Shaping a nanobody to an acidic, tyrosine-rich surface

The site on this integron-associated effector binding protein domain-containing protein from Bacillota mixes aromatic rings with carboxylates. A binder has to cover the rings without stranding charged groups away from water. Every structure and outcome here is a computed prediction, and none has been measured.

The target sequence: MQTIIIVLDPGELVNPDLDLRYCVPDRIAELTNDSIRDNGYDYIDTEEHKPGPLMGIWLETEDAGENWPAVLNILQMEKFRGNDLSKSAKIYISDHEADDIENCVLVYPQ

The starting nanobody: QVQLQESGGGLVQPGGSLRLSCAASGTILSKRPMGWYRQAPGKERELVASISSIVVINYAESVEGRFTISRDNVKNTLYLQMNSLKPEDTAMYYCRDERYGSWGQGTQVTVSS

Numbering runs sequentially along each chain, not by an antibody scheme. Initially, the nanobody's CDR2 lies against target strand residues D42 to I44, CDR3 reaches target N39, Y41, W58 and D99, and framework Y37 meets target Y22 on a helix. Each mutant is compared with the parent sequence, the best design up to that point.

Were the binder to take on I54E in CDR2, the predicted result would be weaker binding. The isoleucine rests against target Y43, I44, D45 and P53, and the mutant cannot be placed reliably. Trading that nonpolar contact for a charge near an aspartate is probably costly in this setting.

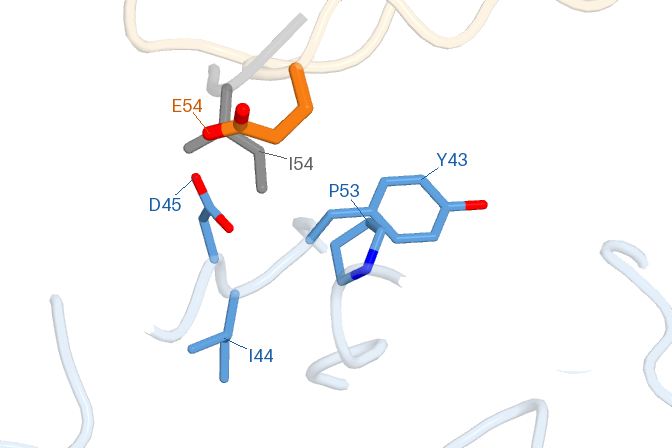
I54E beside target Y43, I44, D45 and P53, with the old side chain gray, the new one orange and the target blue. Here and below, any dashes link polar atoms that lie close in one sampled model; some don't hold up in repeat predictions, and the text doesn't count them.

For E98G in CDR3, the computed call is improved binding. The glutamate hydrogen-bonds to target Y41, whereas glycine only grazes N39 to Y41. The binder shifts, giving up some CDR2 contacts while its R32 gains a salt bridge to target D99, which may account for the benefit. This becomes the parent sequence.

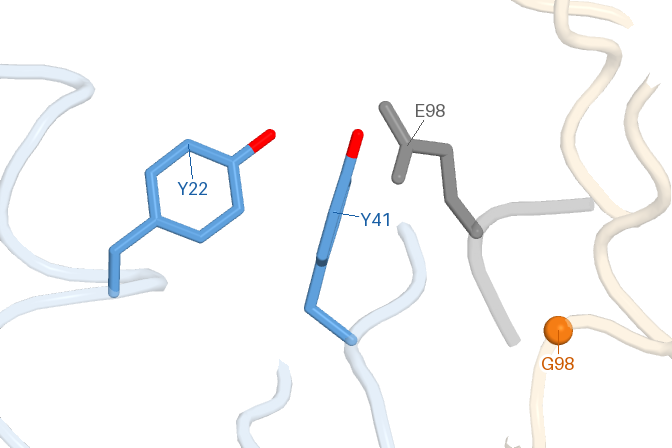
E98G with target Y22 and Y41.

Think of P33V in CDR1 as a large predicted downgrade. Proline sits against target D42, and with valine no dependable complex emerges. Losing the ring may loosen the loop in this parent, but the contacts do not settle the cause.

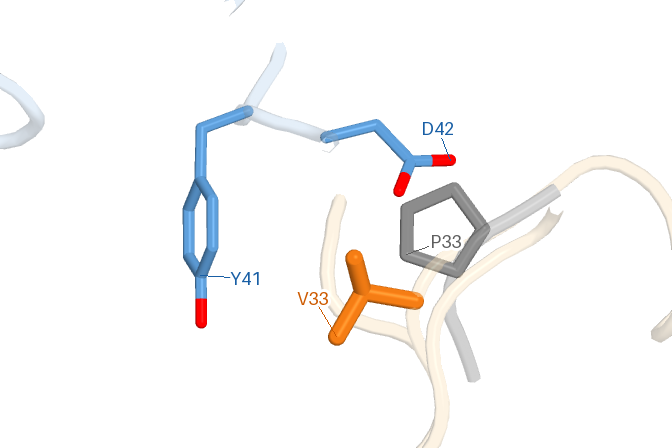
P33V with target Y41 and D42.

Under R32D in CDR1 with S52R and I54F in CDR2, modelled binding is far worse. Binder R32 pairs with target D99, S52 skims D42 and Y43, and I54 touches Y43, D45 and P53. The mutant's position is uncertain. Charge reversal opposite D99 is a plausible culprit, though the two bulkier residues could also contribute.

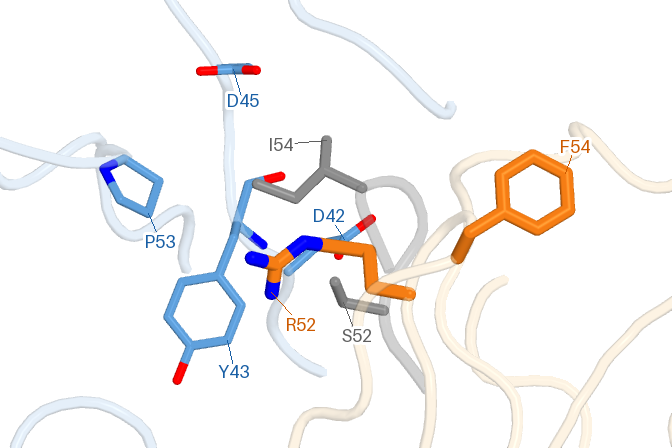
S52R and I54F laid onto the parent's pose, near target D42, Y43, D45 and P53.

If you make P33V, G98E and R99K together, predicted affinity goes up. Binder V33 exchanges proline's contact with target D42 for contacts with Y41 and Y43, plus a backbone-to-backbone hydrogen bond to Y41. Unlike proline, valine has an amide hydrogen to offer. The restored E98 hydrogen-bonds to target Y22, and K99 forms salt bridges to target E97 and D99. Binder R32 takes over the contact with target W58 from R99, and binder K31 also pairs with target D99. Since P33V alone fares badly, the credit belongs to the combination, which is carried forward.

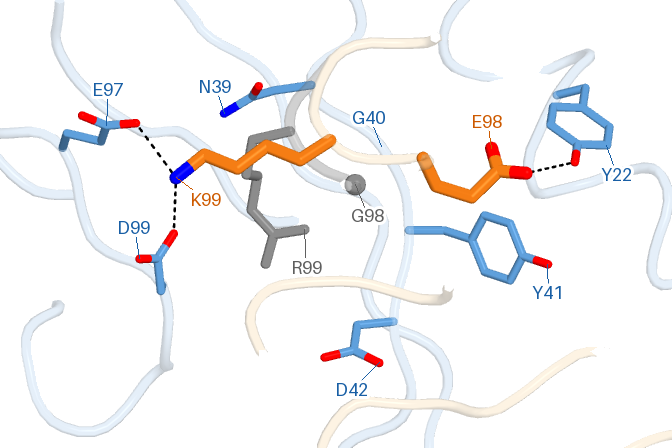
R99K and G98E with target Y22, Y41, E97 and D99.

After I54E on this new parent, the binder is expected to hold the target far more loosely. Isoleucine's contacts with target Y43, I44 and D45 dwindle to a glancing touch on Y43. Here the glutamate apparently finds no partner to repay the lost packing.

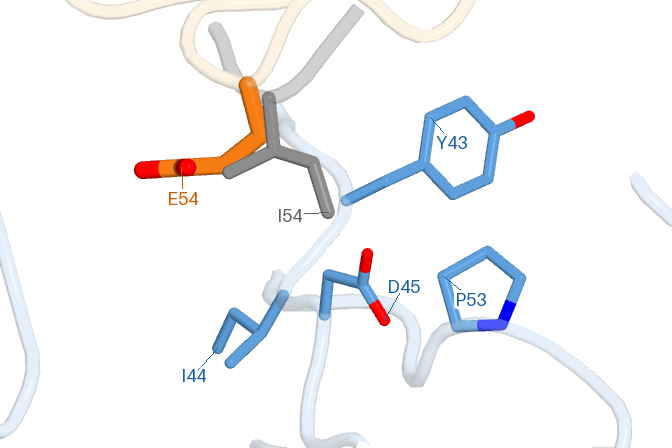
I54E with target Y43, I44, D45 and P53.

Introducing V33W would bring a large predicted loss of binding. Valine fits against target Y41 and Y43, while the tryptophan mutant finds no reliable placement. An indole is probably too big to allow the close backbone pairing.

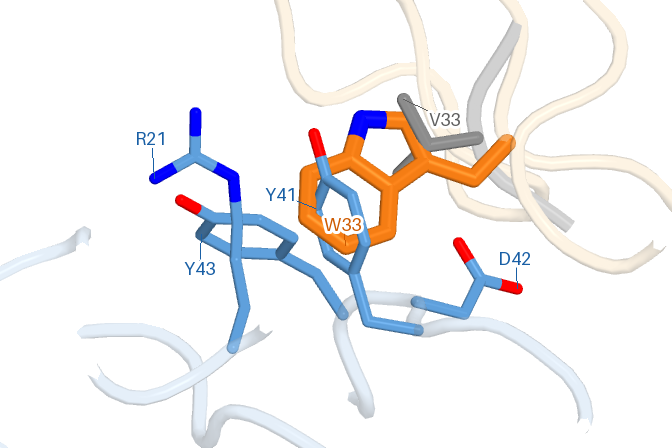
V33W laid onto the parent's pose, near target R21, Y41, D42 and Y43.

For S52T and V56I in CDR2 with R96Q in CDR3, the computed verdict is much weaker binding. Binder S52 and V56 both lean on target Y43, V56 also meets P53, and R96 brushes Y22. The mutant's pose is unresolved. Extra bulk may crowd Y43, but the lost positive charge cannot be ruled out.

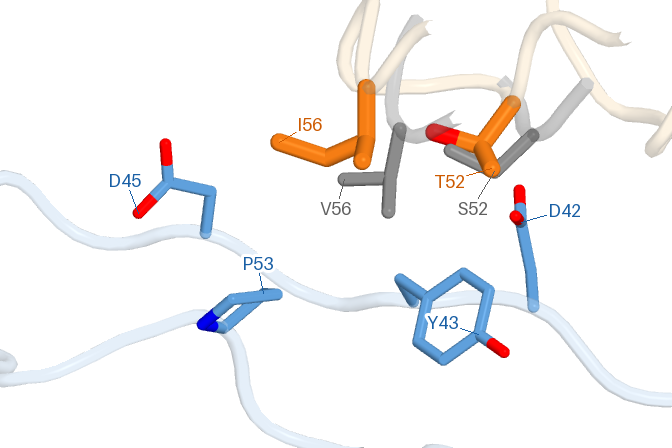
V56I and S52T with target D42, Y43, D45 and P53.

S53N in CDR2 amounts to a severe downgrade in predicted binding. Serine hydrogen-bonds to target D42 through both its backbone and its hydroxyl, and asparagine yields no trustworthy complex. The longer side chain presumably cannot reproduce that short-range grip on the carboxylate.

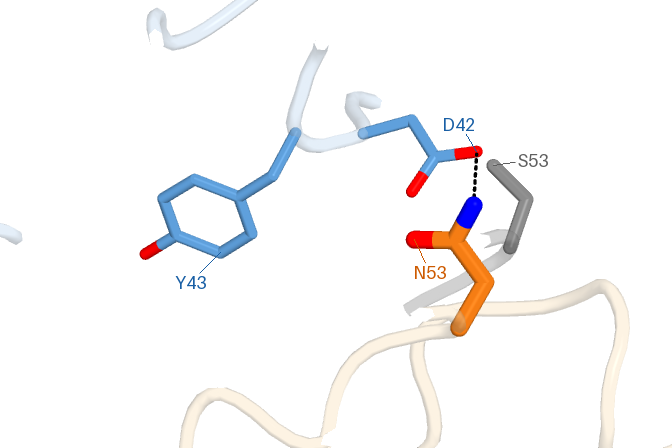
S53N with target D42 and Y43.

With V33Y, S53G and N58D, computed binding is far worse. These put a large ring where valine meets target Y41 and Y43, remove the hydroxyl that binds target D42, and add an acid where CDR2 only grazes Y43. No clear pose results, and any of the three could be responsible.

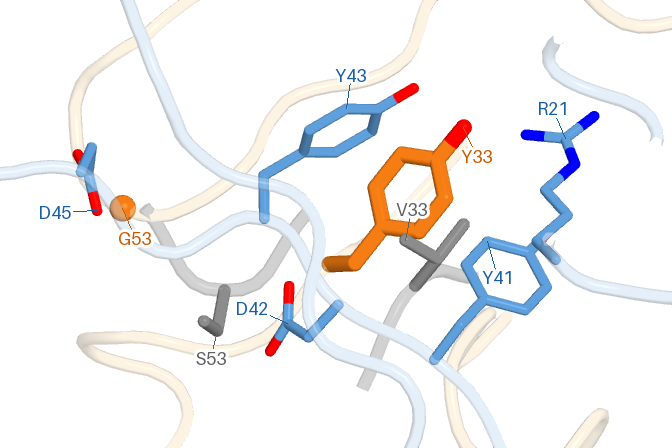
V33Y and S53G with target Y41, D42 and Y43.

Make R32H, and predicted affinity drops sharply. Arginine hydrogen-bonds to the backbone of target N39, lies against W58 and pairs with D99. The histidine mutant does not settle convincingly, probably because a shorter, mostly neutral side chain cannot do all these jobs.

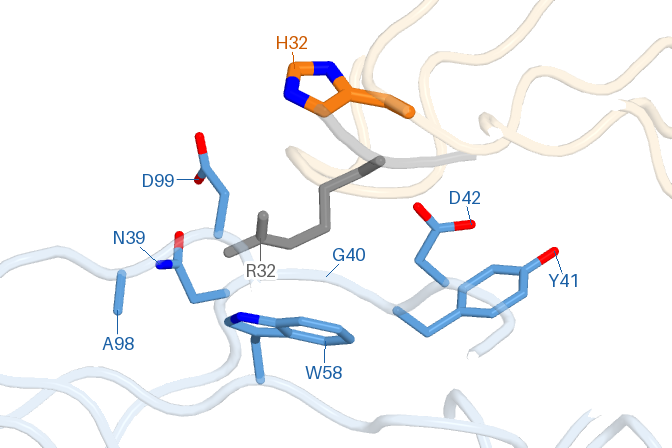
R32H with target N39, W58 and D99.

After I54R, N58L and K99E, the modelled hold is much looser than the parent's. Binder I54 contacts target Y43 to D45, N58 is marginal, and K99 pairs with target E97 and D99. The mutant's placement is doubtful. Facing those two acids with a third seems the likeliest problem, although it is not tested alone.

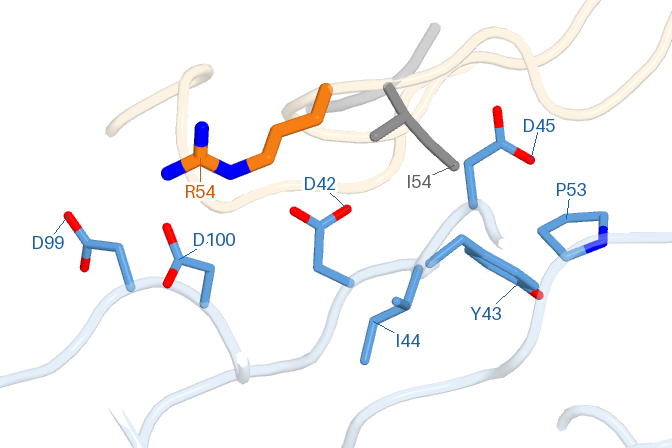
I54R with target Y43, I44, D45 and P53.

Were the binder to carry K31S, V33A and I54V, a large loss of binding would be expected. Binder K31 pairs with target D99, while V33 and I54 cover parts of the stretch from Y41 to D45. No credible pose remains, perhaps because a salt bridge and some nonpolar surface are removed at once.

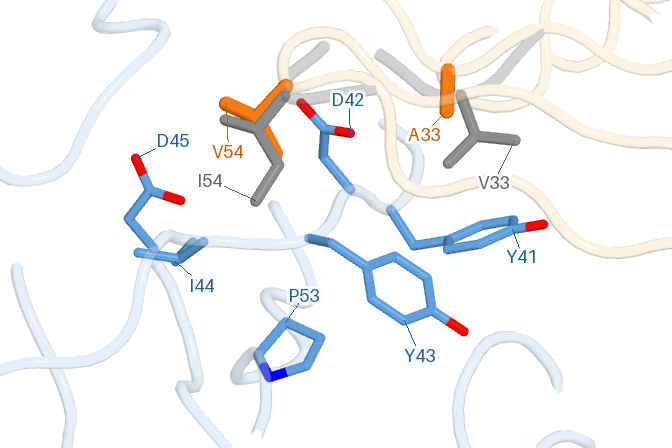
I54V and V33A laid onto the parent's pose, along target Y41 to D45.

For S52Y, the prediction is greatly weakened binding. Serine lies close against target Y43, and the tyrosine mutant cannot be positioned with confidence. There is probably no room for another ring.

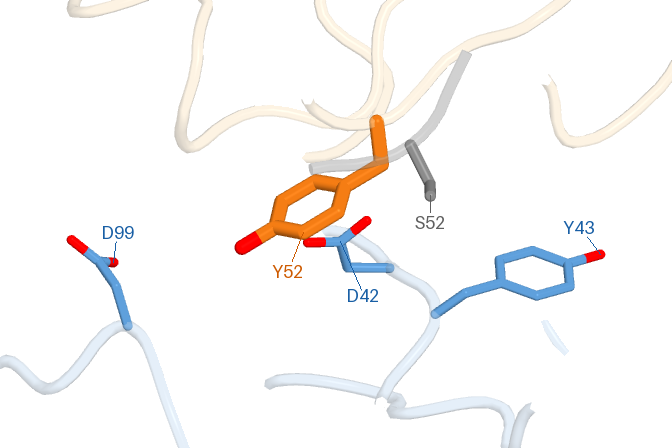
S52Y laid onto the parent's pose, near target D42, Y43 and D99.

Think of M34N in CDR1 as a predicted upgrade. Neither residue keeps a steady contact with the target, but binder K99 gains a hydrogen bond to target N39. The effect is presumably indirect, perhaps through the seating of the loops, and the contacts explain little more. The substitution is kept.

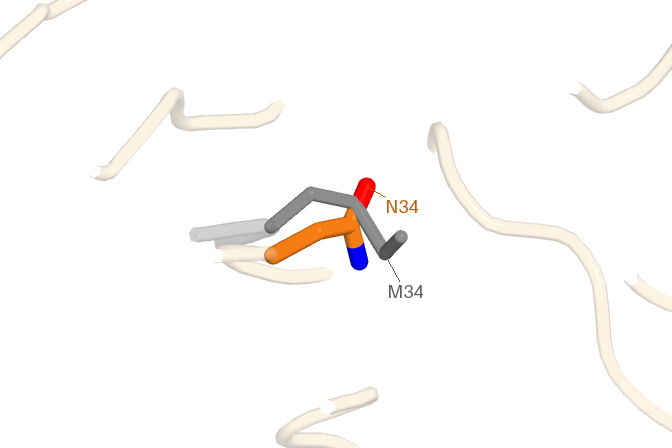
M34N, with no target residue close enough to be drawn.

Under I28N and S30G in CDR1 together with I54E, modelled binding is better. Positions 28 and 30 have no lasting target contact before or after. This time E54 replaces isoleucine's packing with a hydrogen bond to the backbone of target D45. Binder R32 gains contact with target Y41, and binder Y37 and R96 gain hydrogen bonds to target R21 and Y22 respectively, though K99 loses its recent bond to N39. The altered CDR1 may seat the binder so that glutamate finds a partner, but no single substitution can be credited. All three enter the parent sequence.

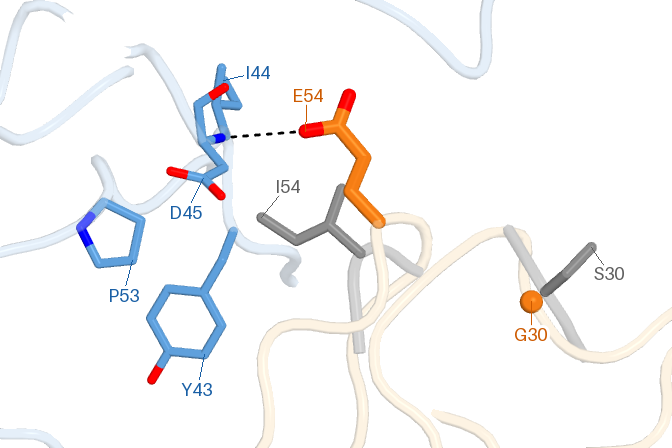
I54E and S30G, with target Y43, I44, D45 and P53.

If you make K99R, predicted binding goes down. Both residues bond to target N39 through their backbone and form salt bridges with target E97 and D99, and arginine even adds contact with N39. The contacts do not explain the decline, and lysine stays.

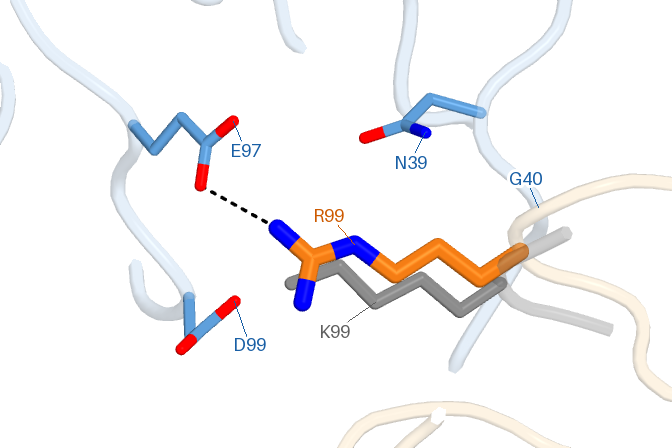
K99R with target N39, G40, E97 and D99.

The best design overall carries I28N, S30G, P33V, M34N, I54E and R99K, with E98 back as it began. It is predicted to bind far better than the starting nanobody, through a confidently modelled interface.

Its sequence: QVQLQESGGGLVQPGGSLRLSCAASGTNLGKRVNGWYRQAPGKERELVASISSEVVINYAESVEGRFTISRDNVKNTLYLQMNSLKPEDTAMYYCRDEKYGSWGQGTQVTVSS

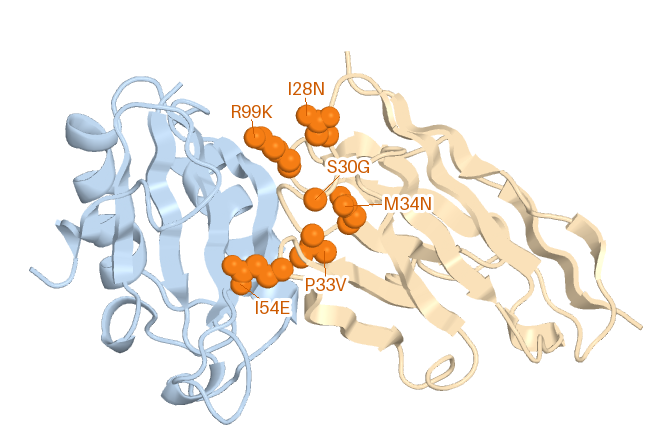
The final complex, with the target pale blue, the binder pale orange and side chains that differ from the start as orange spheres.

The predictions favor positive charge facing the target's acidic loop: binder K31 and R32 at target D99, and binder 99, preferably lysine, at target E97 and D99. Arginine suits binder 32 because it also reaches target N39, Y41 and W58. Along the target strand they favor compact residues, with binder V33 pairing with the backbone of Y41, S53 gripping D42, and S52 and V56 against Y43. Binder Y37, R96 and E98 supply hydrogen bonds around target Y22.

The models disfavor large rings at binder 33 and 52, replacement of S53 or R32, and, judging from combined mutants, acids opposite target D99. Valine at binder 33 and glutamate at 54 depend on context: each lowers predicted binding when introduced alone, yet both belong to the best design, where each makes a hydrogen bond to the target's backbone.